User: My target is a glutaredoxin domain-containing protein from Pseudoalteromonas, and my starting design is an antibody Fv. How does it sit?

Target: MNIIKYLALFVVTLGLGWFGGTYGLQAVQNIFASQQIEKGDYALYGINEQTQVKLYTTQWCPFCKKATEYLVSRKIEFIKVDIEKNPEALKEFEALGGEVLPIILVSDGLIRGFNEAALESQLKSKNLL

Starting design: VH: QVQLQESGPGLVKPSQTLSLTCSFSGFSLTDNNNIVGWIRQPSGKGLEWLAYIWPDDTKTYNPSLKSRLTISKDTSKNQVSLKITSVTAADTAVYFCARNLLRYPAYWGQGTLVTVSS VL: DIQMTQSTSSLSASVGDRVTITCRASQRIDNILAWYQQKPGKAVKLLIYYANRLLSGVPSRFSGSGSGTDYTLTISSLQQEDFATYFCQQADTDVYTFGQGTKLEIK

In silico complex, binder last:
């Protein structure tokens, strides 16, 4: 009886199952995150080589606070604008479709609301995280 | 298309609890940063804001009524509910639910009349 | 609470008229003000937010202006469908308050 062959087959089978399950979950998560990111050219909103992340907020918005805390905790450089205090920021917010707070620009991506998975995915893809 | 519809009891006796439900279509309580709130209008009078609820379950109440108000949501049913305890004749009104644009109630339901009467 | 006053409760006008409806806040509200249209048996409609920004789909004959405590809704050429009650609302504080309304009637 070749017990070593059965042990090797068992280990290989567990490895393939673990590997396929791990990659499958990650692939599904990446697809959902990318579907929440609107790709475009955001240079007219102040995105450039020096300013890769911009956050449109209000002072009262709980999700805006959560987004700010996320970026600060990961030491991400960003510009935050208050759409109630800055008329130009309000015009930009409206031009971007303006129904949901916050709006987060990361390089060529727009994220509506605080979607942590989408934000993390976009930051990583642009080597900012 | 965003659509909201209120459902309520029509008639409520004094001292009882008034319960209202708002059902939605065209958006989800979990898919967007949607703020849903309640506004009422007594007959021949102005509009009075009551409460709103954020998608993360953060709640804001009109302070003059806060002790009697409870707002809640059921994300599985895509519904928001309001309860008003210890009602009196002063609570007779048309009750509206609305989805906000920023801080502004933008998409309103048709309203439901609630009469508080013995 | 911030009191919102619409000094005119009823206004008569004809189709084609320019109509102005005013709203005064009891204190400065930093242009965080909206205008609404209400018709009997219909849902209330947001027209203008942030004092002068038209909601998408609202006809361009509607405009808003003002600052500080004094705000104005203008209809540049009144149409048959514009006969309704108009409310202002402030959202500068956590307690949203509305004006009592101005009813626009056919002359």
């Amino acid at each position: 009886m070749n017990i070593i062959k059965y042990l090797a087959l068992f280990v290989v089978t567990l490895g393939l199952g673990w590997f396929g399950g791990t990659y499958g979950l990650q692939a599904v998560q990446n697809i959902f995150a990318s579907q929440q990111i609107e790709k475009g050219d955001y240079a007219l909103y102040g995105i450039n080589e020096q300013t890769q992340v911009k956050l449109y907020t209000t002072q009262w918005c709980p999700f805006c606070k959560k987004a700010t805390e996320y970026l600060v905790s990961r030491k991400i450089e960003f510009i935050k604008v208050d759409i109630e205090k800055n008329p130009e920021a309000l015009k930009e917010f409206e031009a971007l479709g303006g129904e949901v707070l916050p709006i987060i620009l990361v390089s060529d991506g727009l994220i509506r609301g605080f979607n942590e998975a989408a934000l993390e995915s976009q930051l990583k893809s642009k080597n900012l995280l | 298309q965003v659509q909201l519809q209120e459902s309520g009891p029509g008639l409520v006796k004094p001292s009882q609890t008034l319960s209202l439900t708002c059902s939605f279509s065209g958006f989800s309580l979990t898919d967007n940063n949607n703020i849903v709130g309640w506004i009422r209008q007594p007959s021949g009078k102005g509009l009075e804001w009551l409460a709103y609820i954020w998608p993360d379950d953060t709640k804001t109440y009109n302070p003059s009524l806060k002790s009697r108000l409870t707002i809640s949501k059921d994300t599985s049913k895509n519904q928001v509910s309001l309860k008003i305890t210890s009602v009196t004749a002063a609570d007779t009104a048309v009750y509206f639910c609305a989805r906000n644009l920023l801080r502004y109630p933008a998409y309103w339901g048709q309203g439901t009349l609630v009469t508080v009467s013995s | 609470d911030i009191q919102m006053t619409q000094s005119t409760s009823s206004l008569s006008a004809s189709v084609g008229d320019r109509v102005t409806i005013t709203c005064r806040a009891s204190q400065r509200i930093d242009n965080i003000l909206a205008w609404y249209q209400q018709k009997p048996g219909k849902a209330v409609k947001l027209l203008i937010y942030y004092a002068n920004r038209l909601l998408s789909g609202v006809p361009s004959r509607f405009s808003g202006s003002g600052s500080g405590t004094d705000y104005t809704l203008t209809i540049s050429s009144l149409q048959q469908e514009d006969f309704a009650t108009y409310f202002c609302q402030q959202a500068d504080t956590d307690v949203y308050t509305f004006g009592q309304g101005t009813k626009l009637e056919i002359k």

Model: Its third heavy-chain loop rests on a hydrophobic patch, with polar contacts alongside. Every structure and effect described here is computed, not measured. H: and L: mark the binder's heavy and light chains, each numbered sequentially, and unprefixed residues are the target's.

H:Leu102 nestles among Trp60, Ile83, Phe93 and Leu101, while H:Arg103 lies against Trp60 and forms a salt bridge with Glu84. H:Ile35 and H:Trp54 also meet Trp60, H:Asn33 and H:Pro55 touch Phe63, and H:Leu101 touches Glu99. L:Tyr50 and L:Arg53 cover Leu90, while Glu94 takes a hydrogen bond from L:Tyr49 and pairs with L:Arg53. This design is the first reference, meaning the best so far, on which each candidate is built and against which it is judged.

User: What happens with H:arginine 103 to tyrosine and L:isoleucine 32 to tyrosine?

Model: Predicted binding is sharply reduced, and the binder cannot be placed reliably. Tyrosine lacks the charge that pairs H:Arg103 with Glu84, a plausible cause. L:Ile32 has no stable contact in the reference, but its swap could also contribute.

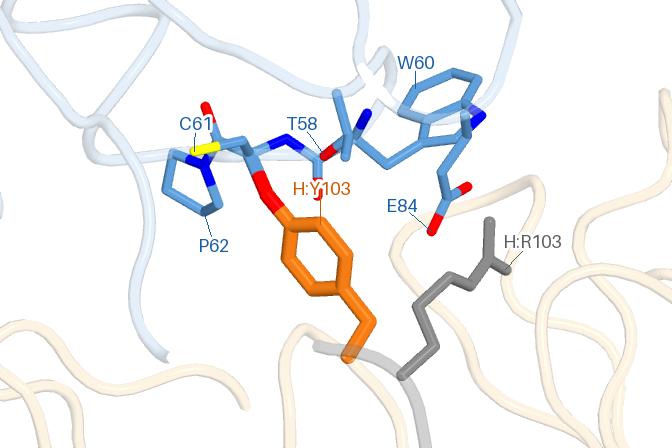
H:arginine 103 to tyrosine is shown near Trp60 and Glu84, with the old side chain gray, the new one orange and target residues blue. Throughout, dashed lines are the polar contacts of just the one model drawn; the text goes by what most predictions agree on, which may be fewer bonds.

User: And H:aspartate 56 to methionine, H:leucine 102 to valine and L:arginine 53 to lysine?

Model: This candidate comes out far behind in the prediction, with no dependable pose. H:Asp56 only grazes Pro62, so the other swaps seem likelier causes. Valine may be too short for the hydrophobic patch, and lysine may not reproduce arginine's fit against Leu90 and Glu94.

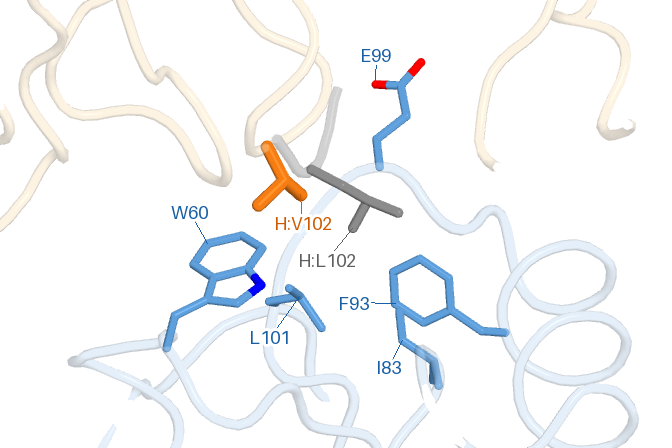
H:leucine 102 to valine is overlaid on the reference pose among Trp60, Ile83, Phe93 and Leu101.

User: What about H:asparagine 33 to phenylalanine, H:proline 55 to leucine and H:arginine 99 to asparagine?

Model: Predicted binding is essentially unchanged, so the reference stays. H:Phe33 keeps Val100 but loses Phe63 and Leu101, including a hydrogen bond to the Leu101 backbone. H:Leu55 still meets Phe63, and H:Asn99 gives up a faint contact with Glu99. New hydrogen bonds, from H:Asn32 to the Phe114 backbone and L:Tyr50 to Glu84, may compensate.

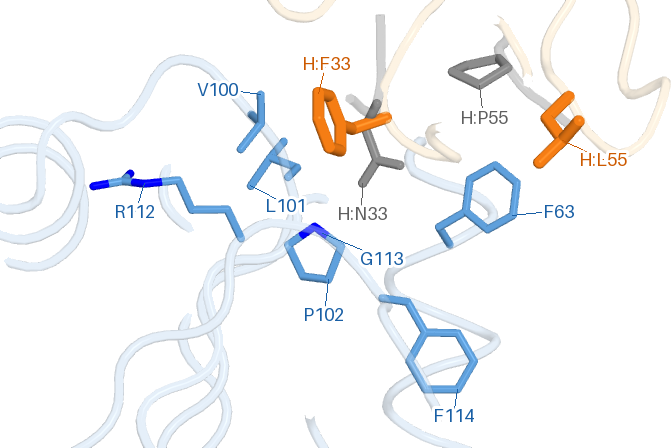
H:asparagine 33 to phenylalanine and H:proline 55 to leucine appear with Phe63, Val100 and Leu101.

User: How do H:asparagine 32 to glutamine and L:leucine 55 to glutamine fare?

Model: Computed binding goes up, and both swaps enter the reference. Where H:Asn32 merely brushes Val100, H:Gln32 lies against Phe63, Gly113 and Phe114 and hydrogen-bonds to the Phe114 backbone. Glu84 also gains contacts with L:Ile32 and L:Tyr50. Since L:55 has no lasting contact either way, the extra reach of H:Gln32 is the likelier explanation, though it is not tested alone.

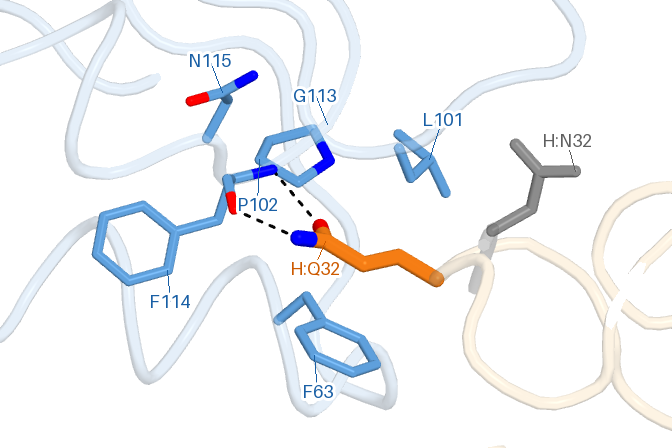
H:asparagine 32 to glutamine is shown by Phe63, Gly113 and Phe114, with the old binder laid onto the new pose.

User: What of H:aspartate 56 to tyrosine with H:arginine 103 to valine?

Model: The pair brings a large predicted loss and leaves the pose uncertain. Valine cannot form the Glu84 salt bridge and offers Trp60 less surface. H:Asp56 now sits against Pro62 and Phe63, where tyrosine might be crowded, so either swap could matter.

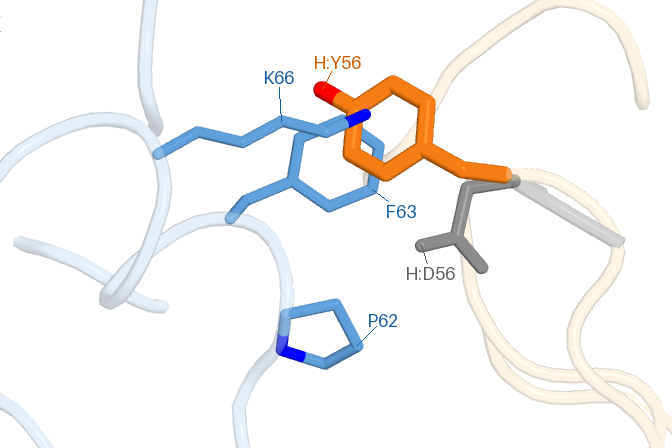
H:aspartate 56 to tyrosine is superimposed on the reference pose beside Pro62, Phe63 and Lys66.

User: And H:leucine 102 to tryptophan alone?

Model: It is predicted to destabilize the complex severely, and no trustworthy pose emerges. Leucine fits against Trp60, Phe93 and Leu101, where an indole ring is probably too bulky. Together with the valine candidate, this suggests that size and shape matter as well as hydrophobicity.

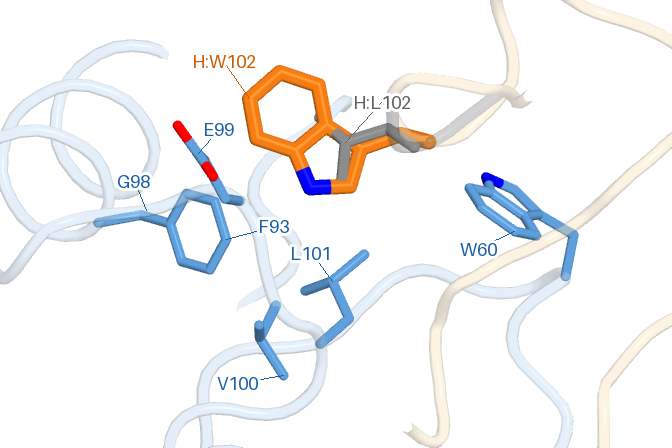
H:leucine 102 to tryptophan is drawn with Trp60, Phe93 and Leu101.

User: What about H:tryptophan 54 to leucine, H:threonine 58 to serine and L:asparagine 52 to aspartate?

Model: Computed binding stays about level, and none is kept. H:Leu54 retains Pro62 but loses Trp60 and Cys61, and L:Ile32 leaves Glu84. H:Ile35 comes against Trp60, perhaps filling in for the missing ring. The other two swapped positions make no consistent contact.

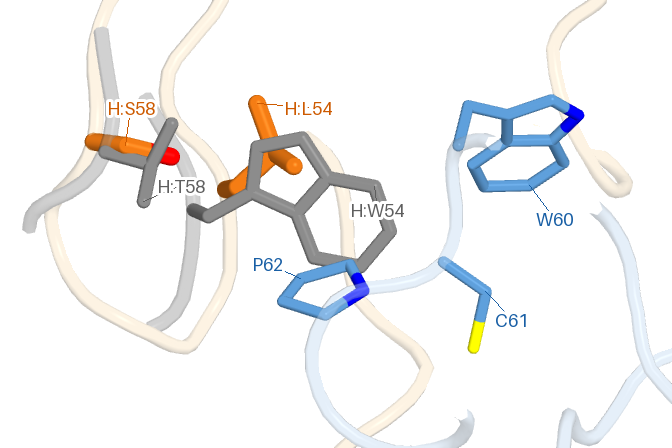
H:tryptophan 54 to leucine and H:threonine 58 to serine appear with Trp60, Cys61 and Pro62.

User: What does H:arginine 103 to aspartate do?

Model: Computed binding goes down steeply, with no convincing placement of the binder. A short, negative side chain replaces the long, positive one that spans Trp60 and Glu84. It probably sacrifices both contacts and may repel the glutamate.

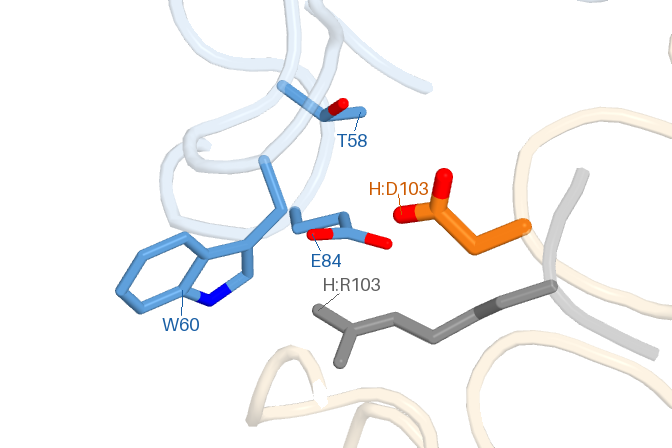
H:arginine 103 to aspartate is shown with Thr58, Trp60 and Glu84.

User: And H:tryptophan 54 to leucine with H:tyrosine 107 to arginine?

Model: Predicted binding is reduced. H:Leu54 again keeps only Pro62, and H:Arg107 loses tyrosine's marginal contact with Glu99. Because the same leucine is tolerated with other partners, the H:107 swap or the combination may be responsible, but the contacts do not show why.

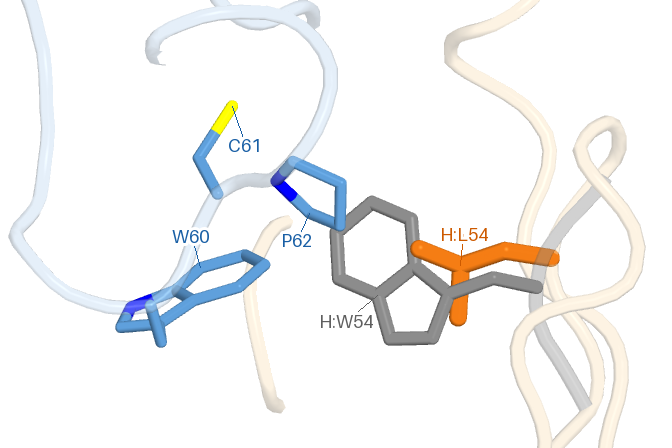
H:tryptophan 54 to leucine is drawn beside Trp60, Cys61 and Pro62.

User: How about H:tyrosine 104 to phenylalanine, L:aspartate 30 to asparagine and L:aspartate 92 to tyrosine?

Model: This candidate comes out ahead in the prediction and becomes the reference. None of these positions steadily touches the target before or after, so contacts do not explain it. Removing two negative charges might suit a site bearing several glutamates, but that is conjecture.

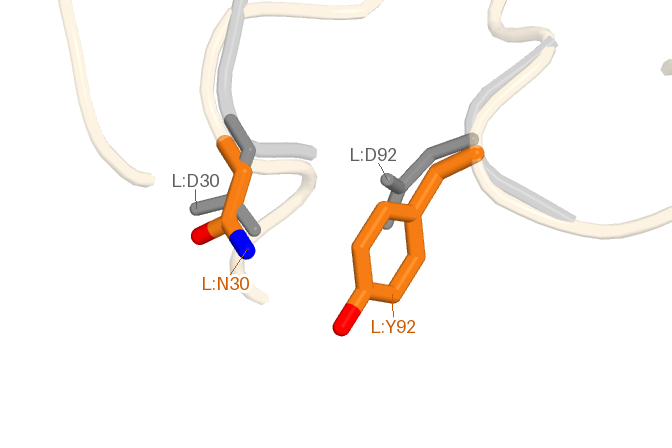
L:aspartate 30 to asparagine and L:aspartate 92 to tyrosine are shown, with no target residue near enough to draw.

User: And L:tyrosine 96 to proline?

Model: Predicted binding is improved, and the swap is carried forward. Neither residue has a persistent target contact, so the effect is presumably indirect. Proline restricts the backbone and may help shape the third light-chain loop.

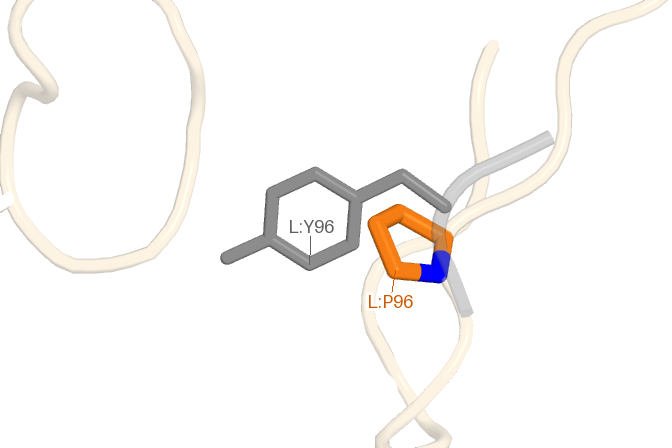
L:tyrosine 96 to proline appears with no target residue in drawing range.

User: What happens with H:glutamine 32 to asparagine and H:tryptophan 54 to phenylalanine?

Model: The pair comes out behind in the prediction. H:Asn32 keeps Phe63, Gly113 and the backbone hydrogen bond but no longer packs against Phe114. H:Phe54 keeps Pro62 and loses Trp60, which H:Ile35 picks up. Both smaller side chains seem to cover less surface, though their effects cannot be separated.

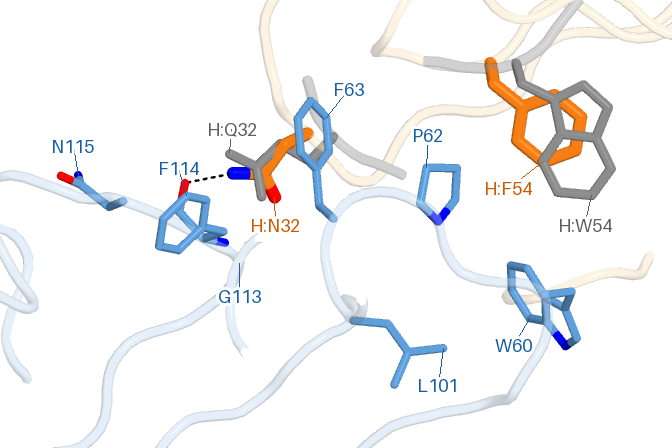
H:glutamine 32 to asparagine and H:tryptophan 54 to phenylalanine are shown with Trp60, Pro62, Phe63 and Phe114.

User: What about H:glutamine 32 to tryptophan, H:proline 55 to valine and H:arginine 103 to isoleucine?

Model: There is a large predicted loss, and the pose is unresolved. Tryptophan may not fit glutamine's place by Phe114, and valine may alter the loop against Phe63. H:Arg103 shows only its Trp60 contact in this reference, so any cost of replacing it may involve shape as well as charge.

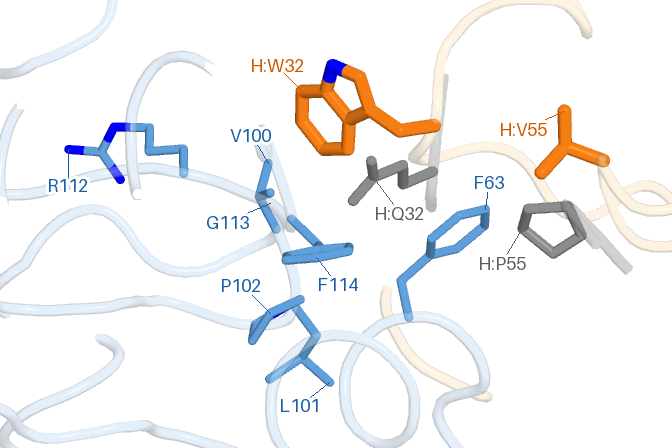
H:glutamine 32 to tryptophan and H:proline 55 to valine are overlaid on the reference pose near Phe63, Gly113 and Phe114.

User: And H:threonine 58 to serine, H:lysine 59 to isoleucine and H:leucine 101 to phenylalanine?

Model: Together they give a predicted gain, and all three join the reference. H:Phe101 rests on Glu99 as leucine does, perhaps with a broader face, while H:58 and H:59 remain without stable contacts. H:Asn33 loses its hydrogen bond to the Leu101 backbone and H:Trp54 loses Pro62, so the contacts do not readily account for the gain.

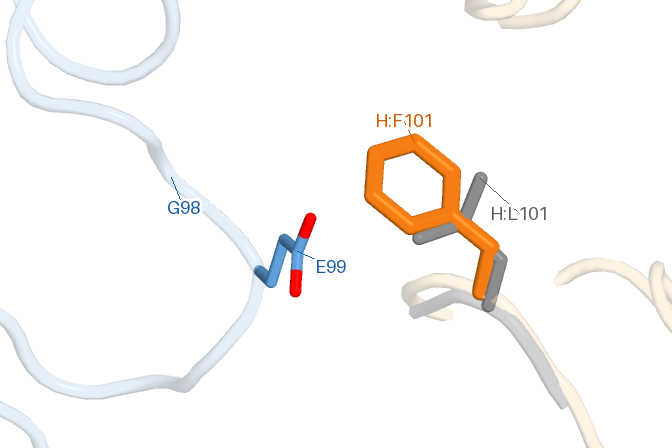
H:leucine 101 to phenylalanine is drawn next to Gly98 and Glu99.

User: Which design is best overall, and what does this target want?

Model: The current reference is best, far ahead of the start in predicted binding and with a confidently modelled interface. It carries H:Gln32, H:Ser58, H:Ile59, H:Phe101, H:Phe104, L:Asn30, L:Gln55, L:Tyr92 and L:Pro96.

Its sequence: VH: QVQLQESGPGLVKPSQTLSLTCSFSGFSLTDQNNIVGWIRQPSGKGLEWLAYIWPDDSITYNPSLKSRLTISKDTSKNQVSLKITSVTAADTAVYFCARNFLRFPAYWGQGTLVTVSS VL: DIQMTQSTSSLSASVGDRVTITCRASQRINNILAWYQQKPGKAVKLLIYYANRLQSGVPSRFSGSGSGTDYTLTISSLQQEDFATYFCQQAYTDVPTFGQGTKLEIK

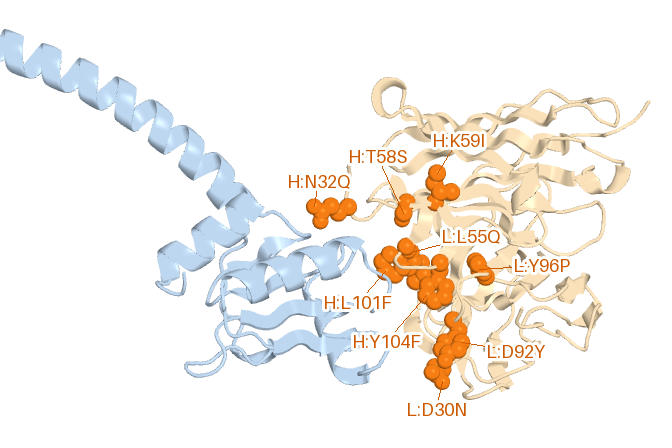
The whole final complex shows the target in pale blue, the binder in pale orange and side chains that differ from the start as orange spheres.

The predictions favor a medium-sized hydrophobic side chain, leucine, at H:102 among Trp60, Ile83, Phe93 and Leu101, and a long, positive arginine at H:103 for Trp60 and Glu84. They also appear to favor glutamine at H:32, reaching Phe63 and the Phe114 backbone. L:Tyr49, L:Tyr50 and L:Arg53 supply polar partners for Glu84 and Glu94, though none is tested alone. H:54 can tolerate leucine in one setting, and positions outside the contact surface, such as L:Pro96, can help. The predictions weigh most against tryptophan at H:102, possibly against a smaller residue there too, and against replacing H:Arg103, most clearly with an acidic residue.